# Nanobody variants against a bacterial damage-inducible protein

A tyrosine on a strand near the N-terminus marks this site on the target, a bacterial damage-inducible protein. Nearby helices present a mix of nonpolar and basic side chains. All structures and binding effects below are computed; none is measured.

Target sequence: MLIPSYTKQFAKDLKKMLKRGKSDEKIKRVIRKLINKERLEARYKNHRLLGNYKNRRECHIEPDWLLIYKIMENEIIFERTGTHSDLFE

Starting nanobody: QVQLVESGGGMVQPGGSLRLSCAASGFTIGDYFMSWVRRAPGKGPEWVSSILPGSILILYADSVKGRFTISRDNAKNTLYLQMNSLKPEDTALYYCAKTYEGQPLRSADWGQGTQVTVSS

Predicted starting complex, target first:
């Protein structure tokens, strides 16, 4: 089990998505799987990030709802969440 | 100056309940990611629960989900952990932690801990 932490920007990002009507249960499920080191199913489209996000990974909570995180040793840091436009444009 | 003071630990029988408190000073508890972490004898730290700023997300370790409830009272600047249906494996020193942006939990500010012992 990884020990989780969260950035201040992640909290701001999440608040924005919840205000848009996104489900907190969906993101909780994905976070729980990642903390427990469970294999993400193919629908989450887990892959490495492009550009300047060295050592980060992303997965899709929904087709246009991304979660960006970093794993270090025994810890996981949740850094960003949002649409592709929110995060990359 | 940041200070965190845990209290409310004690000895209980299996199936019992306790409420832990973490009184915070030197910062506003509602503005930060706050966690409960426990350390059983001879083991490393185990994450228990987290609450994000504004209580927008609350998370639990699978081992405590459904039995423990994290909350905070911003007026009293205090974090709580309500522990129900306690088991012997919940025996540990319980710490609250204030985390810093982008930092690992081990780099957080920690309280001194409060002991919870669950035994017959």
């Amino acid at each position: 089990m990884l020990i989780p932490s969260y950035t201040k920007q992640f909290a701001k990002d999440l608040k924005k998505m919840l205000k848009r009507g996104k489900s907190d249960e969906k993101i909780k499920r994905v976070i729980r799987k990642l903390i427990n080191k469970e294999r993400l199913e193919a629908r989450y489209k887990n892959h490495r990030l492009l550009g300047n996000y060295k050592n980060r990974r992303e997965c899709h909570i929904e087709p246009d709802w991304l979660l960006i995180y970093k794993i270090m040793e025994n810890e996981i840091i949740f850094e960003r969440t949002g649409t592709h436009s929110d995060l990359f444009e | 100056q940041v200070q965190l003071v845990e209290s409310g630990g004690g000895m209980v029988q299996p199936g019992g309940s306790l409420r832990l408190s973490c009184a915070a000073s030197g910062f506003t508890i509602g503005d930060y990611f706050m966690s409960w972490v426990r350390r059983a004898p001879g083991k490393g730290p185990e994450w228990v629960s987290s609450i994000l700023p504004g209580s927008i997300l609350i998370l639990y370790a699978d081992s405590v989900k459904g039995r423990f409830t994290i909350s905070r009272d911003n007026a009293k600047n205090t974090l709580y952990l309500q522990m129900n249906s306690l088991k012997p494996e919940d025996t540990a020193l319980y710490y609250c932690a204030k985390t810093y942006e982008g930092q690992p939990l081990r780099s957080a500010d920690w309280g001194q801990g409060t002991q919870v012992t669950v035994s017959s």

Numbering runs sequentially along each chain, without an antibody scheme. Every mutation is in the binder, and each candidate is compared with the parent sequence, the best design at that point.

## 1. I58D+L59E

In CDR2, I58 grazes target K28, while L59 rests against target Y6, K28 and I31. The mutant complex is likely looser than the parent's. D58 forms a salt bridge with K28, but E59 only skims the surface. The new charge pair probably cannot repay the lost nonpolar packing.

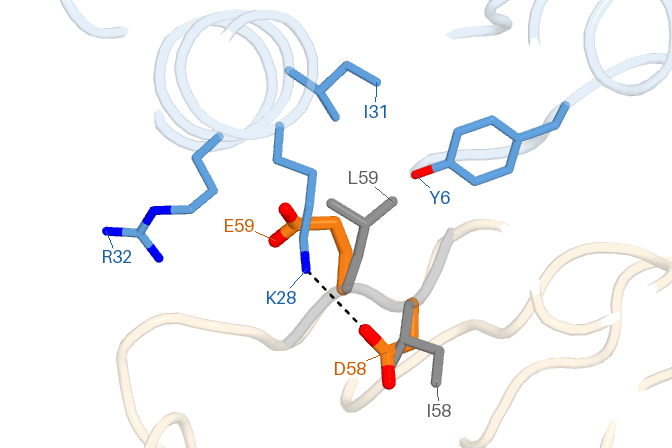
I58D+L59E near target Y6, K28, I31 and R32, with old side chains gray, new ones orange and target residues blue. Dashes in these pictures mark polar contacts in a single prediction; the text follows the consensus of the predictions, so the two can differ.

## 2. L59F+E101D+P104M

L59 covers target Y6, K28 and I31. In CDR3, E101 lies against target T7 and K8, and P104 brushes target M72 and E75. The model expects binding to hold, and the parent sequence stays. F59 keeps leucine's partners, D101 adds a hydrogen bond to the K8 backbone, and M104 settles onto M72 and E75, together without net benefit.

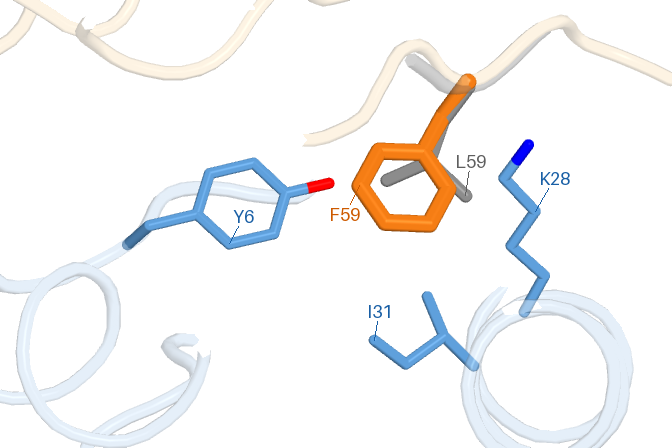
L59F with target Y6, K28 and I31.

## 3. R106K

R106 in CDR3 forms salt bridges with target E73 and E75. With lysine, the binder is predicted to bind about as well as before, and the mutation is not kept. K106 hardly reaches E75, suggesting that those bridges contribute little.

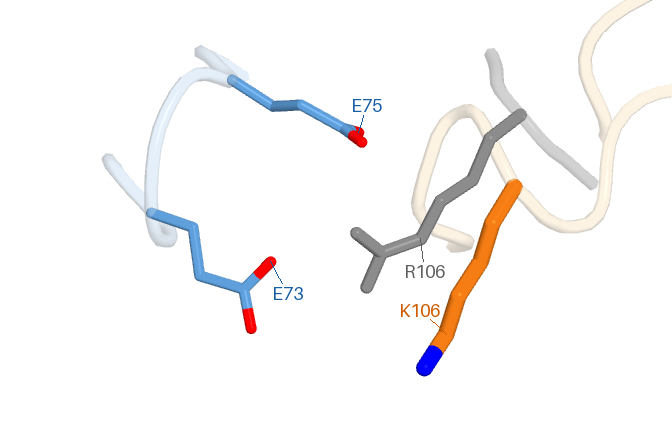
R106K beside target E73 and E75.

## 4. F33K+L57V

F33 in CDR1 contacts target Y6, and L57 in CDR2 contacts target L14 and K28. The computed verdict is strongly destabilizing for binding. No reliable pose emerges. A charge beside Y6 or a shorter side chain against L14 could each be responsible.

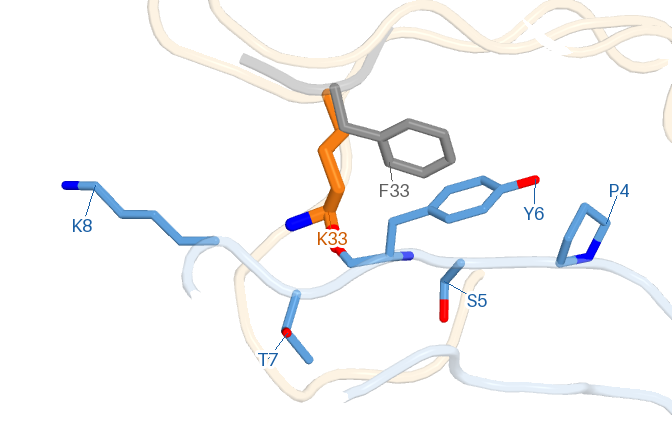
F33K near target residues P4 through K8.

## 5. L57Y+L59G+E101L

The two leucines together cover target Y6, L14, K28 and I31, while E101 meets target T7 and K8. This complex is likely far looser than the parent's. Its geometry is uncertain. Glycine removes a packing side chain, but its effect cannot be separated from the others.

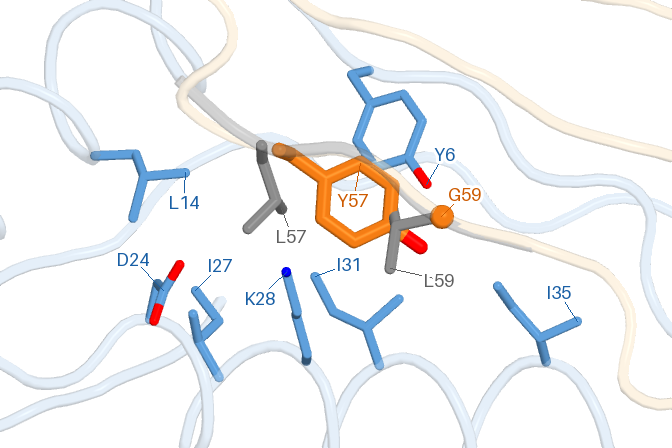
L57Y+L59G laid onto the earlier design's pose, near target Y6, L14, K28 and I31.

## 6. P53Y+L57Y+L59W

P53 touches target A11, and the leucines lie on the patch around target K28. The model expects binding to fall sharply and cannot place the binder with confidence. Three added aromatic side chains may overcrowd CDR2 against the helices.

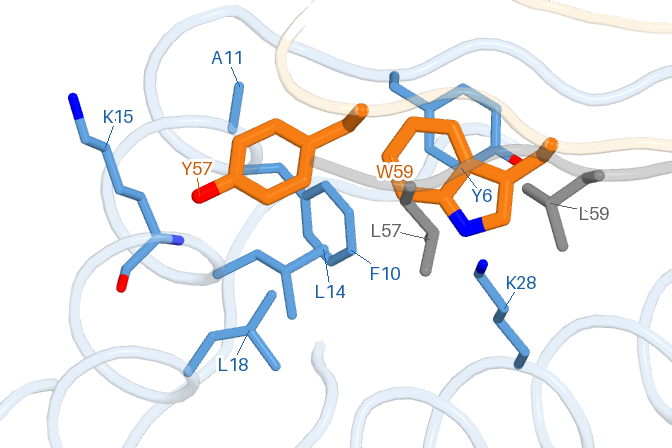
L57Y+L59W with target Y6, F10, L14 and K28.

## 7. E101D+G102F+R106L

E101 contacts target T7 and K8, G102 skims target Y6, T7 and I77, and R106 pairs with target E73 and E75. The binder ends up with better predicted binding and becomes the parent sequence.

D101 hydrogen-bonds to the K8 backbone, F102 only brushes I77, and L106 has no stable partner, while binder P104 now leans on E75. The shorter acid may suit that backbone bond, but it also appeared in the neutral candidate 2, so no single mutation earns the credit.

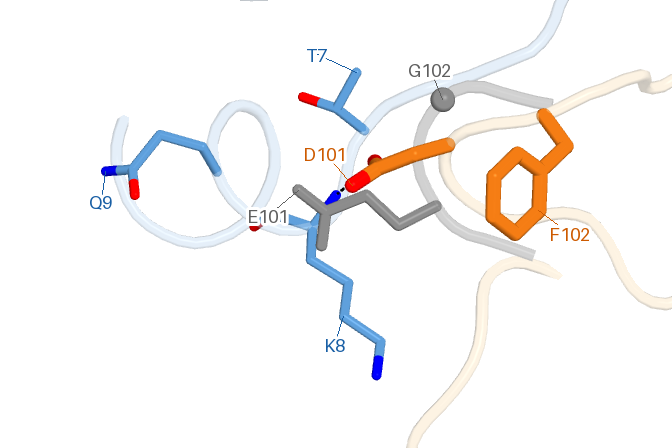
E101D+G102F beside target T7, K8 and Q9.

## 8. L57Y

L57 sits against target L14 and K28. The predicted verdict on tyrosine here is strongly destabilizing, with no dependable pose. This mutation suffices to do large damage and may account for much of the loss in candidates 5 and 6. A rigid ring probably fits less well than branched leucine.

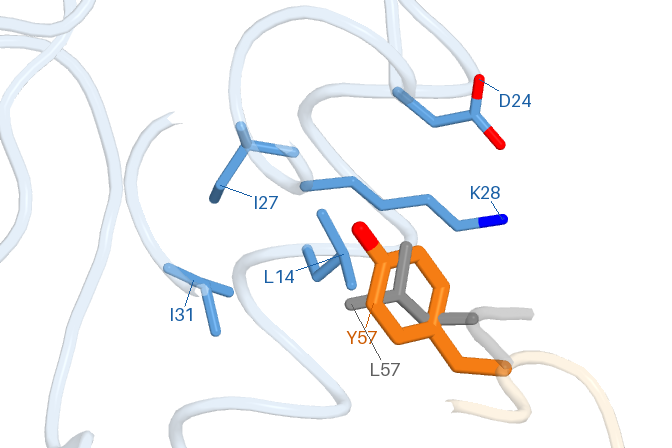
L57Y among target L14, D24, I27, K28 and I31.

## 9. L59R

L59 lies among target Y6, K28 and I31. With arginine, the complex is likely much looser. No trustworthy pose is available, but a long, charged side chain plausibly suits neither the nonpolar patch nor the neighboring lysine.

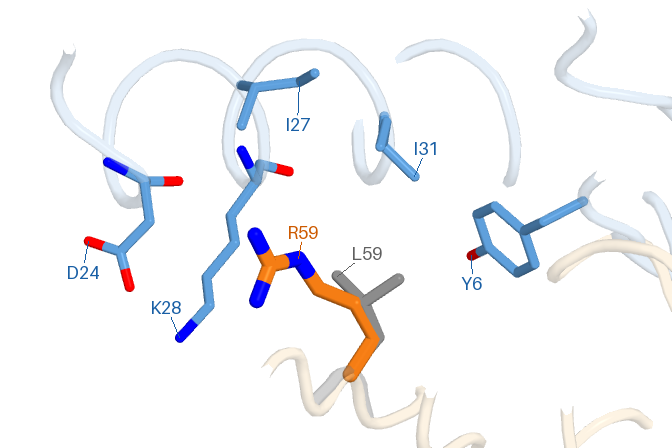
L59R laid onto the earlier design's pose, near target Y6, K28 and I31.

## 10. F102G

F102 makes only glancing contact with target I77. For the return to glycine, the model expects binding to rise, so the parent sequence now carries just E101D+R106L. G102 forms a backbone-to-backbone hydrogen bond with target Y6, and binder Q103 regains one through the backbone with target S5, although some packing elsewhere is lost. Glycine probably lets CDR3 lie closer along the strand.

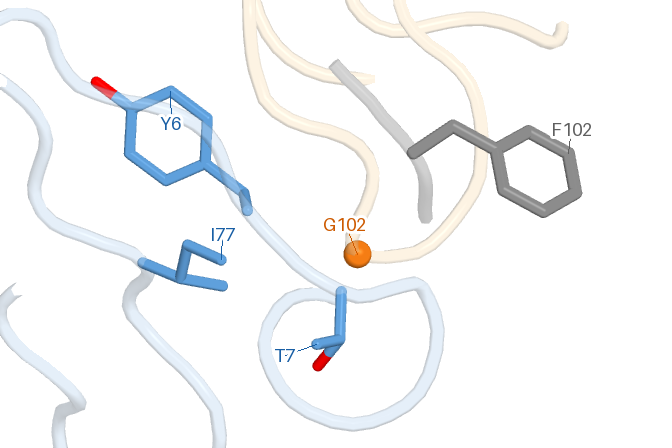
F102G near target Y6, T7 and I77, with the old binder laid onto the new pose.

## 11. L57W

L57 again starts against target L14 and K28. With tryptophan, predicted binding ends up worse. W57 also reaches target Y6 and I31 and hydrogen-bonds to target D24, but binder L59 loses its hold on Y6 and I31. The ring seems to gain contacts at its neighbor's expense. Since tyrosine costs more, size alone does not explain this position.

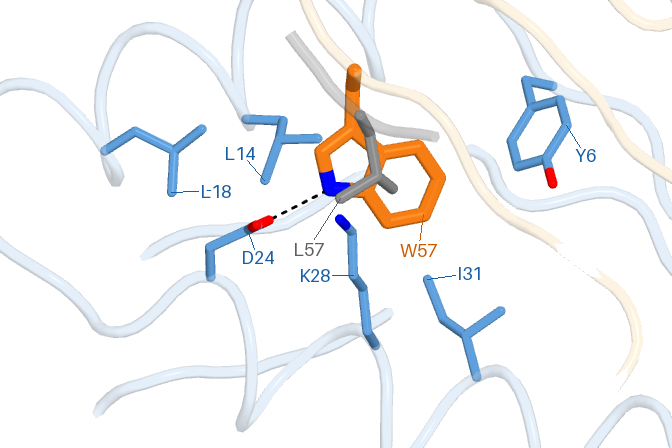
L57W with target Y6, L14, D24, K28 and I31.

## 12. L59W+D101L+P104Y

L59 contacts target Y6, K28 and I31, D101 bonds to the target K8 backbone, and P104 rests on target M72. The modelled verdict is strongly destabilizing, and the pose is unresolved. Leucine's side chain cannot make aspartate's hydrogen bond, and the aromatics may add crowding.

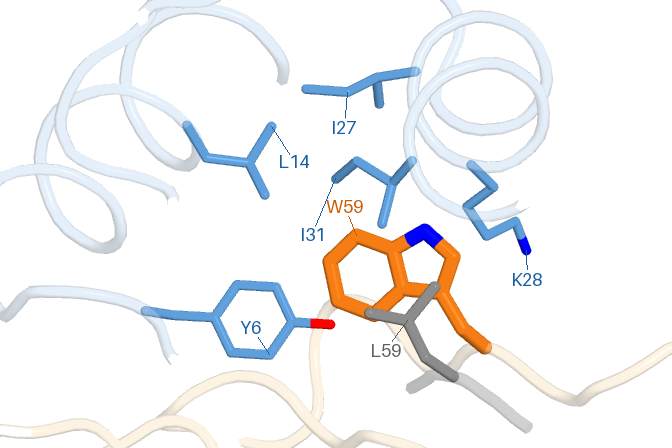
L59W near target Y6, L14, K28 and I31.

## 13. L59W+G102S+L106I

L59 lies against target Y6, G102 bonds to that residue's backbone, and L106 now contacts target I3 and E75. The resulting complex is likely far looser. W59 keeps leucine's partners and hydrogen-bonds to Y6, but the pose shifts, S102 has no lasting contact, and binder L52 leaves Y6. Accommodating tryptophan or giving up glycine may disturb the wider fit.

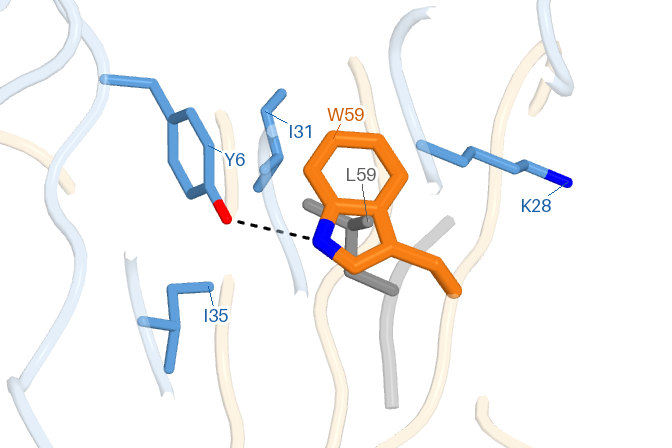
L59W with target Y6, K28, I31 and I35.

## 14. F33S+T99I

F33 now spans target Y6, T7, K8 and A11, whereas T99 in CDR3 has no consistent partner. The model expects binding to rise, and both mutations enter the parent sequence.

S33 just grazes Y6, while I99 packs against target S5 and Y6. The binder's framework gains contacts too, P45 and W47 with target I3 and E46 with target M1, though G102 loses its backbone bond. Isoleucine appears to take over the covering of Y6.

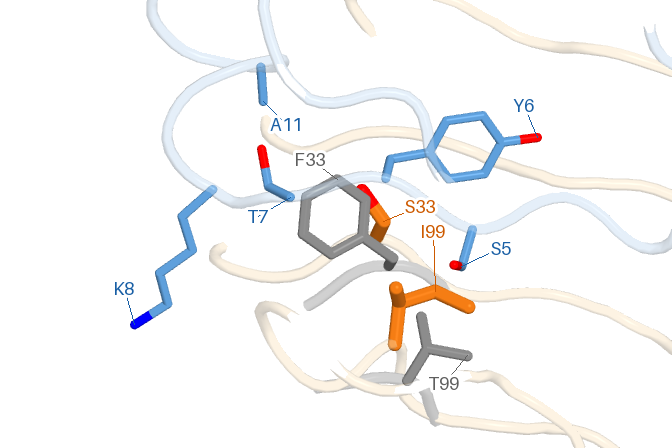
F33S+T99I beside target S5, Y6, T7, K8 and A11.

## 15. S50G+L52R+L57F

In CDR2, S50 hydrogen-bonds to target Y6, L52 contacts target Y6 and F10, and L57 meets target L14 and K28. The binder is predicted to bind far worse, with no credible pose. Losing a hydrogen bond, putting charge against aromatic rings and reshaping position 57 could all contribute.

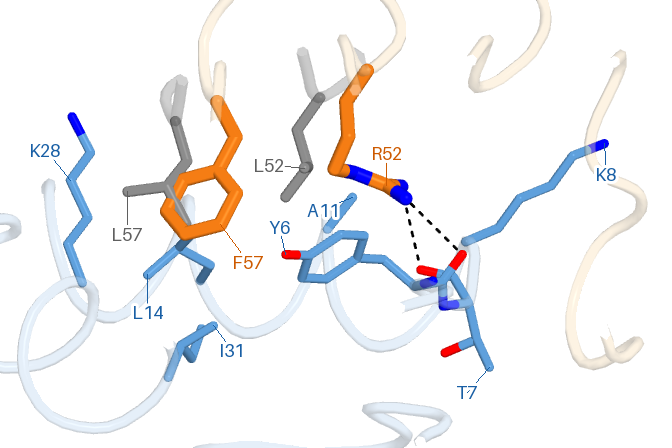
L52R+L57F near target Y6, A11, L14 and K28.

## 16. S33F

S33 touches target Y6 only lightly. The computed verdict on restoring phenylalanine is destabilizing. F33 recovers target Y6, T7, K8 and A11, and G102 its backbone bond, while binder E46 loses target M1. Serine is therefore preferred when I99 is present. The contacts do not readily explain this; the two larger side chains may compete for room.

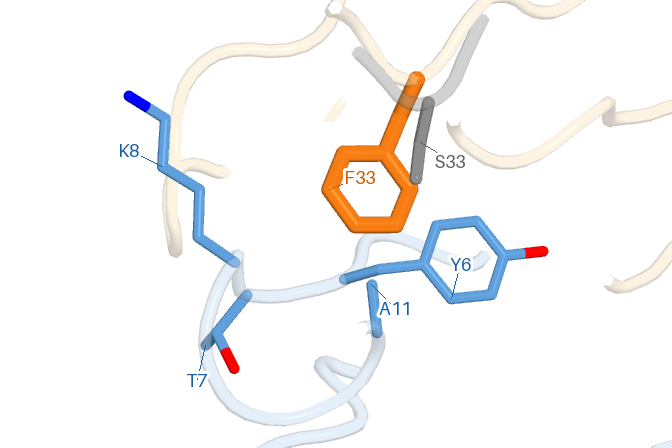
S33F with target Y6, T7, K8 and A11.

## 17. S50G+G102Q

S50 both touches and hydrogen-bonds to target Y6, and G102 brushes target T7. This complex is likely looser than the parent's. Q102 adds no contact, G50 loses Y6, and binder W47 loses target M1. The missing serine hydroxyl is a plausible cause, though it is not tested alone.

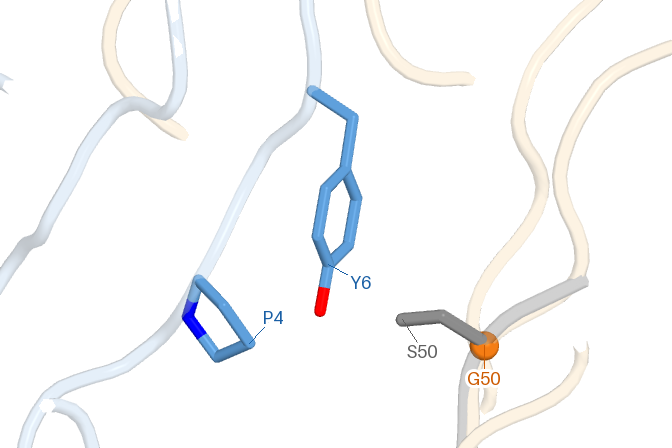
S50G beside target P4 and Y6.

## 18. L57R

L57 rests on target L14 and K28. For arginine, the model expects binding to fall steeply. R57 keeps L14 and forms a salt bridge with target D24, but leaves K28, and binder S50 disengages from target Y6. As in candidate 1, a charge pair seems a poor trade for close fit.

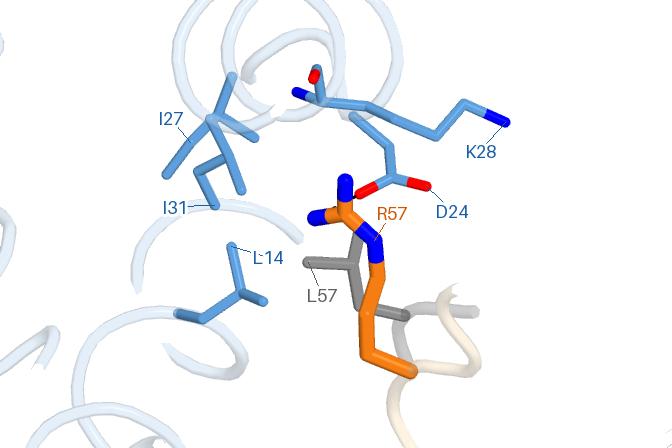
L57R among target L14, D24, I27, K28 and I31.

## 19. S33F+I99Q+L106Y

S33 grazes target Y6, I99 covers target S5 and Y6, and L106 now only skims target E75. Predicted binding ends up worse. F33 regains its broad contacts, Q99 trades packing for a hydrogen bond to the target P4 backbone, and Y106 stays peripheral. S33F is already unfavorable alone, so the cost of losing isoleucine is unclear.

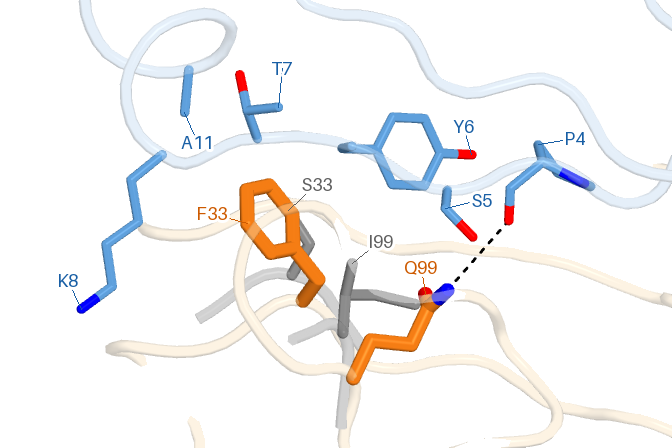
S33F+I99Q near target P4, S5, Y6 and A11.

## The resulting design

Candidate 14 is the best overall. It carries F33S+T99I+E101D+R106L, has a confidently modelled interface, and is predicted to bind far better than the start.

Final sequence: QVQLVESGGGMVQPGGSLRLSCAASGFTIGDYSMSWVRRAPGKGPEWVSSILPGSILILYADSVKGRFTISRDNAKNTLYLQMNSLKPEDTALYYCAKIYDGQPLLSADWGQGTQVTVSS

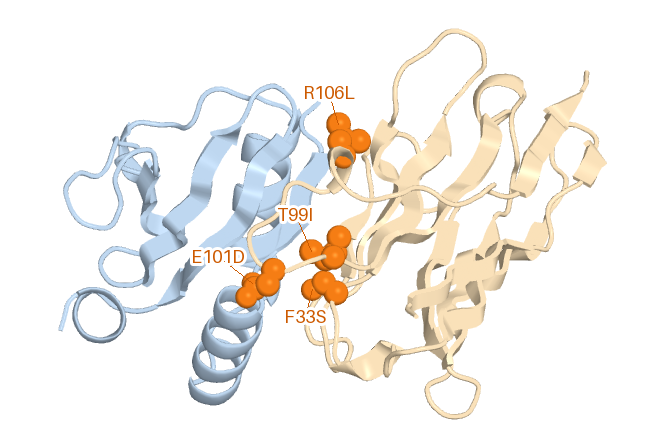
The final complex, with the target pale blue, the binder pale orange and side chains that differ from the start as orange spheres.

## What this target wants

The predictions favor surrounding target Y6 with moderately sized side chains: nonpolar L52, L59 and I99, a hydrogen-bonding S50, and a small serine at 33 when I99 is present. Against target L14 and K28, binder position 57 does best as leucine. Position 59 appears to tolerate phenylalanine, though this is seen only in combination.

In CDR3, they favor glycine at 102 and retain an aspartate at 101 that reaches the target K8 backbone, while salt bridges from 106 look dispensable. The framework also contributes contacts, untested by mutation: W47 covers target M1, I3, P4 and I35, and D62 pairs with target R32.

They disfavor aromatics or arginine at 57, charge at 59, and every combination containing W59. Extra contacts and salt bridges are not expected to help when they displace the packing around target Y6.